# Shaping a minibinder for a Serendipita vermifera nucleotidyltransferase family protein

The target is a nucleotidyltransferase family protein from Serendipita vermifera MAFF 305830, or possibly one domain of it.

Target sequence: MSGPSYNSILTAAGNIIEALKGVGETWCCLIGGLAVNLLGVSHYVADIDILVLRPQMDKETVQDALVYRWPYNFSLETPLTPGADFMKLFYHIPRTNHKIKVDLLFSTELDLEIPYGLQAGHFVYSGNLPLAPLYFVLYHKLMGWDIRISSPENWKRSKASQIDAPDIISLCVIAARESLIPLSKSHLGREYLYNFHSRVEAFVSWYGDDARRLFRRIGFPV

Starting binder sequence: MVTKEDFDRYVAEVSATLDPEALATFLLLLKPIPQRFGPSTEEEEENTRELMVSRGDHLVRLMA

Predicted complex (target, then binder):
Amino acid sequence: MSGPSYNSILTAAGNIIEALKGVGETWCCLIGGLAVNLLGVSHYVADIDILVLRPQMDKETVQDALVYRWPYNFSLETPLTPGADFMKLFYHIPRTNHKIKVDLLFSTELDLEIPYGLQAGHFVYSGNLPLAPLYFVLYHKLMGWDIRISSPENWKRSKASQIDAPDIISLCVIAARESLIPLSKSHLGREYLYNFHSRVEAFVSWYGDDARRLFRRIGFPV
Amino acid sequence: MVTKEDFDRYVAEVSATLDPEALATFLLLLKPIPQRFGPSTEEEEENTRELMVSRGDHLVRLMA
């Protein structure tokens, strides 16, 4: 039994974003693996990750509203982790038995380090799909890499080396090809830019001079 | 199934086709992050090599 087709995942992403607008959350964009993929990096997409900027409701309320309004397309499931205080949101692909996990990430979650100045006007479009700009996707891949490479768990370090680092390198190649300079965005504050630079330094310290040269090509003073 | 020998041959063959800047980026992508803990099984290493070949091929296409 194969998973959902790539085109059905793209259709689902669009439908989910329109549903979010329907319940009042209009500043939504794709992030994570699907955004990495739509920016040009070939890798498997398992989940749909959506950033909700300036949310009008808390996450639980949004999830409940989606299920209430479209009960044939959205469902909530209890996580396997006992005692977890979150519910898993799924989108059921019409006319199939496939469902795909939907992760809603809210800009009010401080540990996500969402830049204060990021607004809907900064989204980049792949067709009709809004994506976070490349700098955001790159920043969060660097953040995820740093967390996982430091983990005592072997599978997390393996993900950092086998998924995150190749994604980071590929995003840098795309940025260089498209003459995108992550640090030049006028809406980014000095603290965010400092943190971005620090995350690049951490990556370069592990990967050496070839990584340093690659990040220099896209404007990092490393 | 990608053995260590298959992987080494792959790296050598692709490296021979790349200019110096593309080669440095290709080798960077294939460079494993240092593992500080425990040995891996042969199956895990084969799966890693298969993934790295796939990612390497894609990167070469991006750089073209």

Every structure and binding outcome described here is computed, not measured.

## 1. What does L29→R + R36→D do to the starting binder?

The pair makes a far poorer predicted binder, with no reliable placement on the target. In the starting design, our first baseline, helix 2 residue L29 rests against target P166 and I169, while loop residue R36 only grazes target W206. A charge on that nonpolar patch is a plausible cause, though neither swap is tested alone.

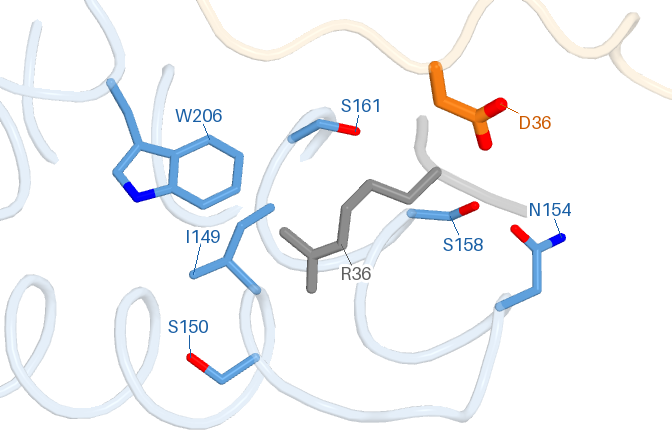
R36→D near target S158, S161 and W206, overlaid on the baseline pose, with the old side chain gray, the new one orange and target residues blue. In every panel, a dashed line is a polar contact in that particular model; the description keeps to bonds found in a majority of the models.

## 2. How does the binder respond to L59→V + L62→Y?

The modelled interaction gets much weaker, and the pose becomes uncertain. Both leucines sit in binder helix 3, L59 against target V173 and L62 against target S170 and I174. Valine may reach too little, tyrosine may be too bulky, or both.

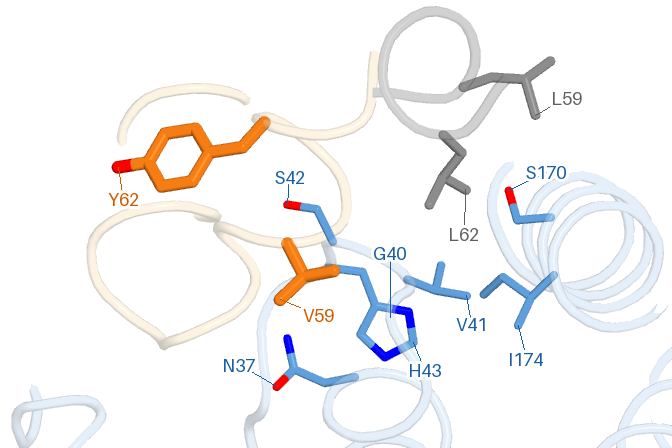
L59→V + L62→Y overlaid on the baseline pose, near target V41, S170 and I174.

## 3. What comes of L29→T + H58→N?

Predicted binding falls sharply, leaving no trustworthy pose. Threonine offers a smaller, more polar surface than binder L29 does to target P166 and I169. Binder H58, in helix 3, hydrogen-bonds to the backbone of target G40 and S42 in the baseline. This trial cannot separate the two effects.

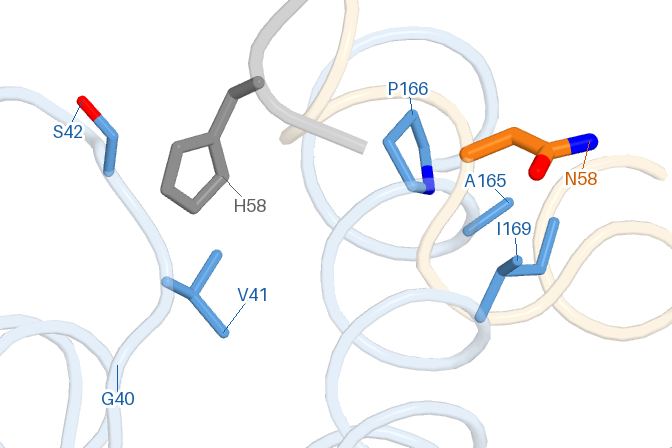
H58→N overlaid on the baseline pose, beside target G40, V41 and S42.

## 4. What happens with K31→M?

This variant is a much poorer predicted binder and cannot be placed with confidence. Binder K31, in helix 2, lies against target Y207 and hydrogen-bonds to its backbone. Methionine has similar length but no amino group, so the missing polar contact may explain the drop.

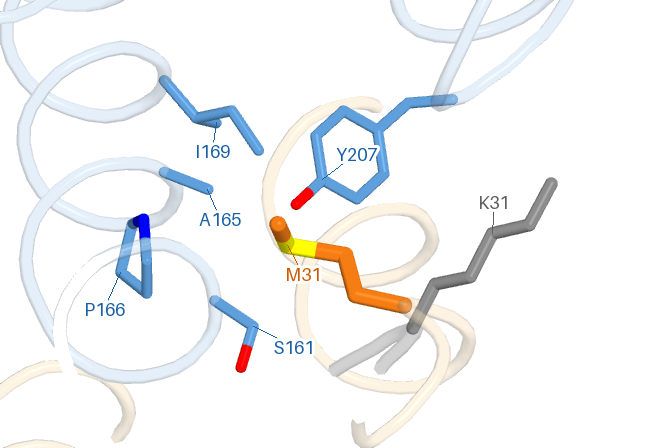
K31→M, with target S161, I169 and Y207.

## 5. Where does L51→Y + H58→N lead?

The modelled interaction gets stronger, and both swaps enter the baseline. Binder L51, in helix 3, simply leans on target Q162, whereas Y51 hydrogen-bonds to that residue's backbone and touches target I163. Binder N58 keeps the histidine's contacts with the target's G40–S42 loop and adds a hydrogen bond to S42. Binder L59 and M63 gain packing on target S170 and V173 respectively, while binder T48 loses its bond to target Q162.

Both new side chains can pair with polar groups, but neither earns the credit alone. Since N58 is tolerated here, L29→T becomes the likelier cause in trial 3.

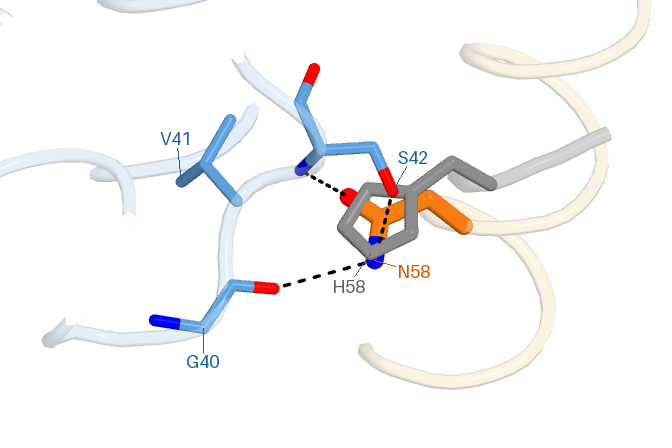
H58→N beside target G40, V41 and S42.

## 6. What is the effect of F37→P?

The result is a far poorer predicted binder with a shifted pose. Binder loop residue F37 lies against target R157, but proline only brushes target N154, and binder N58 loses a hydrogen bond to target S42. The broad aromatic ring probably anchors this loop, and proline may also distort its backbone.

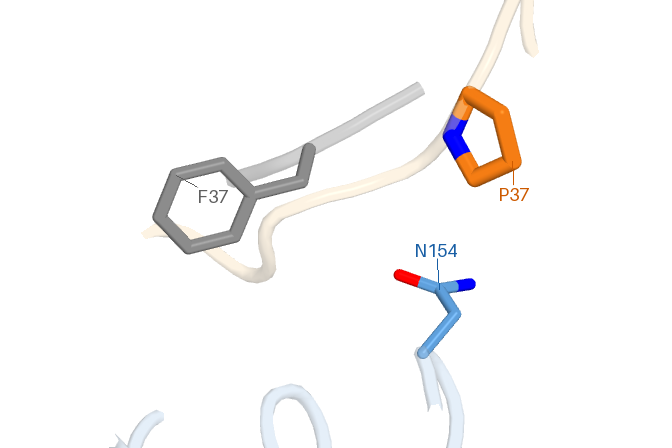
F37→P near target N154, with the old binder overlaid on the new pose.

## 7. How does S54→Q compare with the baseline?

Predicted binding is about the same, and S54 stays. Neither side chain at this helix 3 position of the binder makes lasting contact with the target. Binder Y51 loses its contacts with target Q162 and I163 at no evident cost, which suggests they are dispensable.

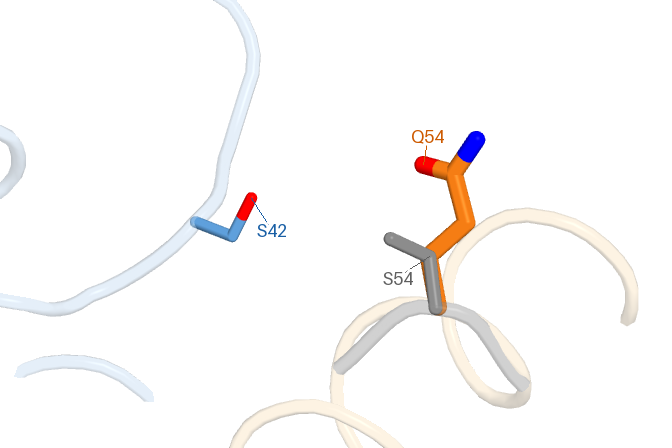
S54→Q near target S42.

## 8. What follows from L62→M?

The modelled interaction gets weaker, so leucine remains. Like L62, binder M62 touches target S170 and I174, and its backbone hydrogen-bonds to target R177. It trades target G40 for V41 and V173, while binder M63 loses V173 and binder Y51 loses its bond to target Q162. The contacts give no clear explanation, though branched leucine may fit more snugly than flexible methionine.

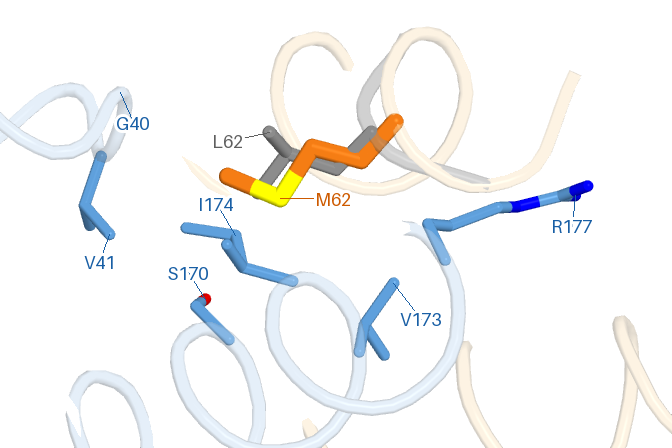
L62→M among target G40, V41, S170, V173, I174 and R177.

## 9. How does P32→Q + R36→T fare?

It is a much poorer predicted binder, with no dependable pose. In the baseline, binder P32 in helix 2 only skims target S161, and binder R36 only skims target Q162. Losing such faint contacts hardly explains the drop, and either new side chain could be responsible.

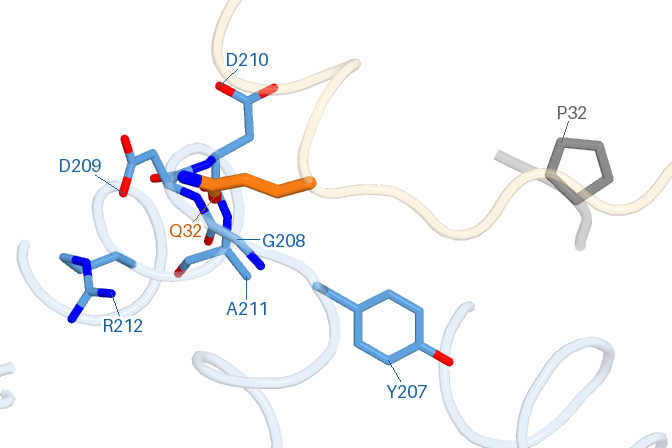
P32→Q overlaid on the baseline pose, with target Y207, D210 and A211.

## 10. What does P32→V change?

The swap yields a better predicted binder and is carried forward. Where proline hardly meets the target, binder V32 nestles against target A165, I169 and Y207, and its backbone hydrogen-bonds to target S161. Elsewhere, binder T25 reaches target L214, binder F37 reaches target I149, and the binder's I33 backbone bonds to target Q162, though binder Y51 leaves target I163.

Valine probably suits this largely nonpolar patch, which could also be why polar glutamine, in trial 9's pair, does not.

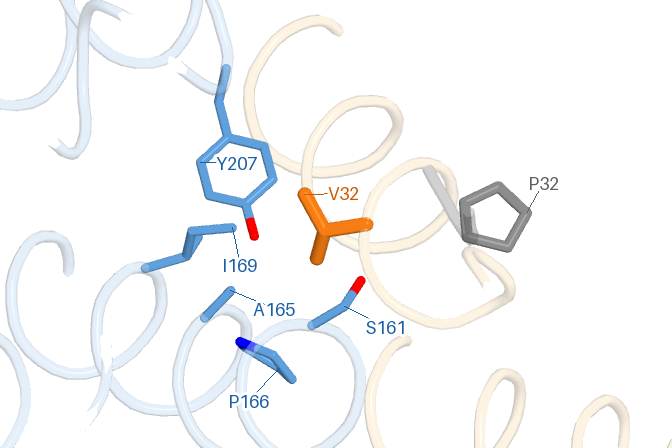
P32→V among target S161, A165, P166, I169 and Y207.

## 11. What results from E21→M + L29→P?

The modelled interaction weakens greatly, and no convincing pose emerges. Binder E21, in helix 2, forms a salt bridge with target R217 that methionine cannot make. Proline removes binder L29's side chain from target P166 and I169 and may kink the helix. Either could account for the loss.

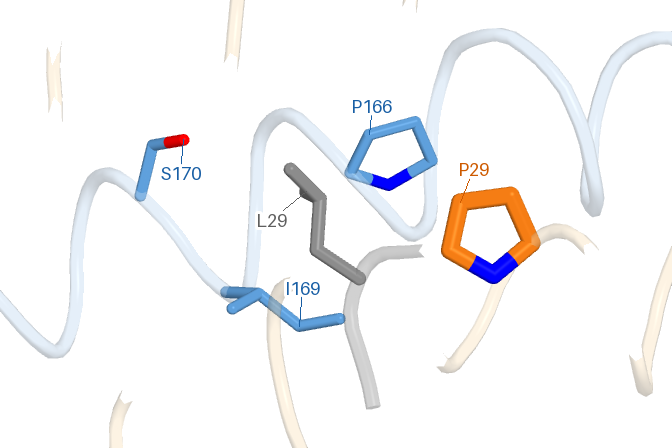
L29→P overlaid on the baseline pose, near target P166, I169 and S170.

## 12. What does the model make of T25→Y?

Predicted binding holds roughly level, and the baseline stands. Binder Y25, in helix 2, rests on target L214 just as threonine does, so the larger ring seems to add little. The binder's I33 backbone loses its hydrogen bond to target Q162.

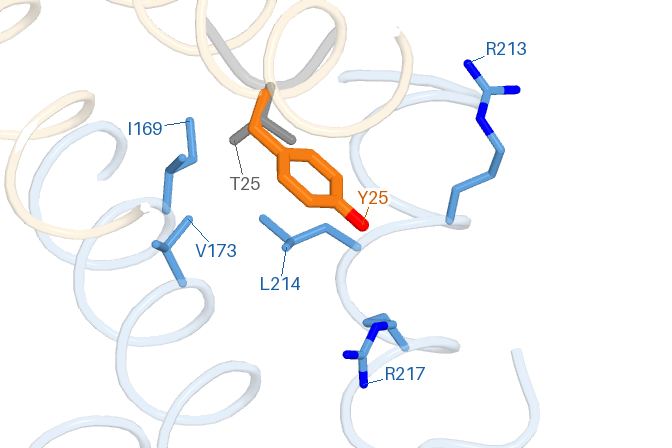
T25→Y near target V173, L214 and R217.

## 13. And what about T25→N?

The modelled interaction is again essentially unchanged, so T25 is kept. Binder N25 touches target V173 instead of L214, while binder E21 loses packing on target R217 and binder R55 lets go of target S42. Position 25 appears to accept quite different side chains.

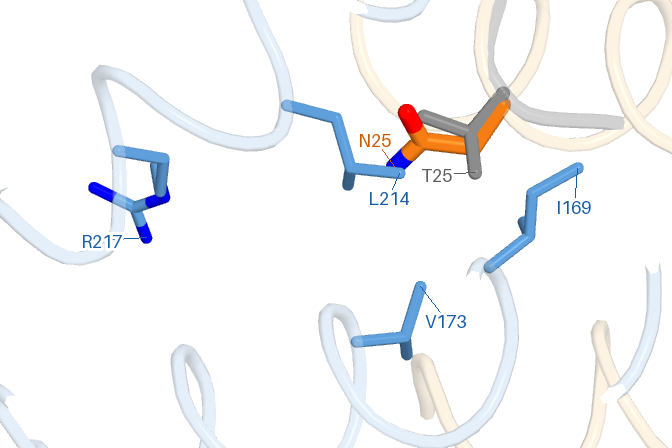
T25→N near target V173, L214 and R217.

## 14. How does R36→Q turn out?

It is neither a better nor a poorer predicted binder, and is not adopted. Binder R36 only grazes target S158 and Q162, glutamine makes no persistent contact, and the binder's I33 backbone bond to target Q162 disappears. The arginine seems unnecessary, which points toward the partner swaps in trials 1 and 9 without clearing aspartate or threonine here.

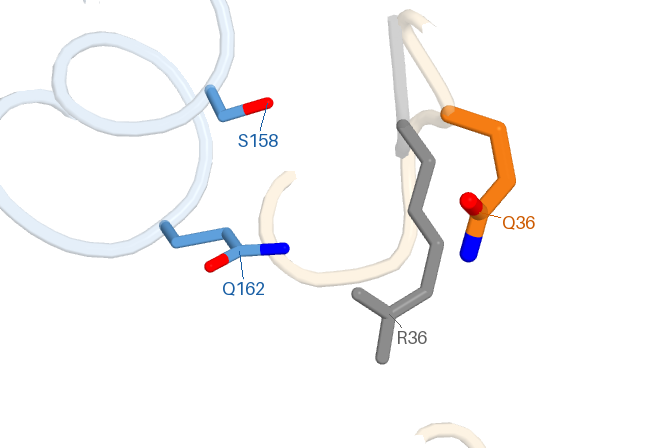
R36→Q near target S158 and Q162.

## 15. What do L28→M + L29→Q do together?

They make the modelled interaction far weaker and the pose unreliable. Binder L28, in helix 2, sits against target I169, D210 and A211, and binder L29 against target P166 and I169. Polar glutamine probably covers this surface poorly, although methionine's part is unknown.

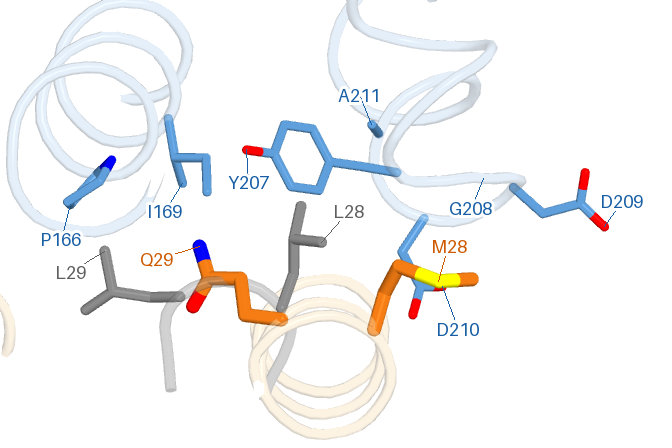
L28→M + L29→Q overlaid on the baseline pose, near target P166, I169, D210 and A211.

## Which design is best overall?

The trial 10 design, carrying P32→V + L51→Y + H58→N, is a far better predicted binder than the start, and its interface is modelled with confidence.

Final binder sequence: MVTKEDFDRYVAEVSATLDPEALATFLLLLKVIPQRFGPSTEEEEENTREYMVSRGDNLVRLMA

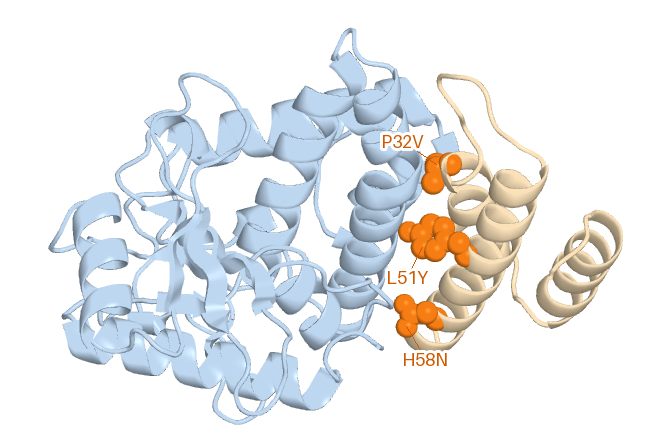
The final complex, with the target pale blue, the binder pale orange and side chains that differ from the start as orange spheres.

## What does this target want from a binder?

The predictions favor aliphatic side chains around target I169, supplied by binder L28, L29 and V32. Every variant replacing L29 with a charged, polar or proline residue fares far worse, though always alongside another swap. They also favor binder F37's aromatic ring against target I149, R157 and W206, and binder L59 and L62 along target S170, V173 and I174.

Polar contacts complete the modelled interface. Binder N58 hydrogen-bonds to the target's G40–S42 loop and binder Y51 to the target's Q162 backbone, while binder R55 and E21 form salt bridges with target D167 and R217 respectively.

Binder positions 25, 36 and 54 each tolerate the single swaps tried. The predictions argue against proline at 37, methionine at 62 and, at least in the starting design, methionine at 31.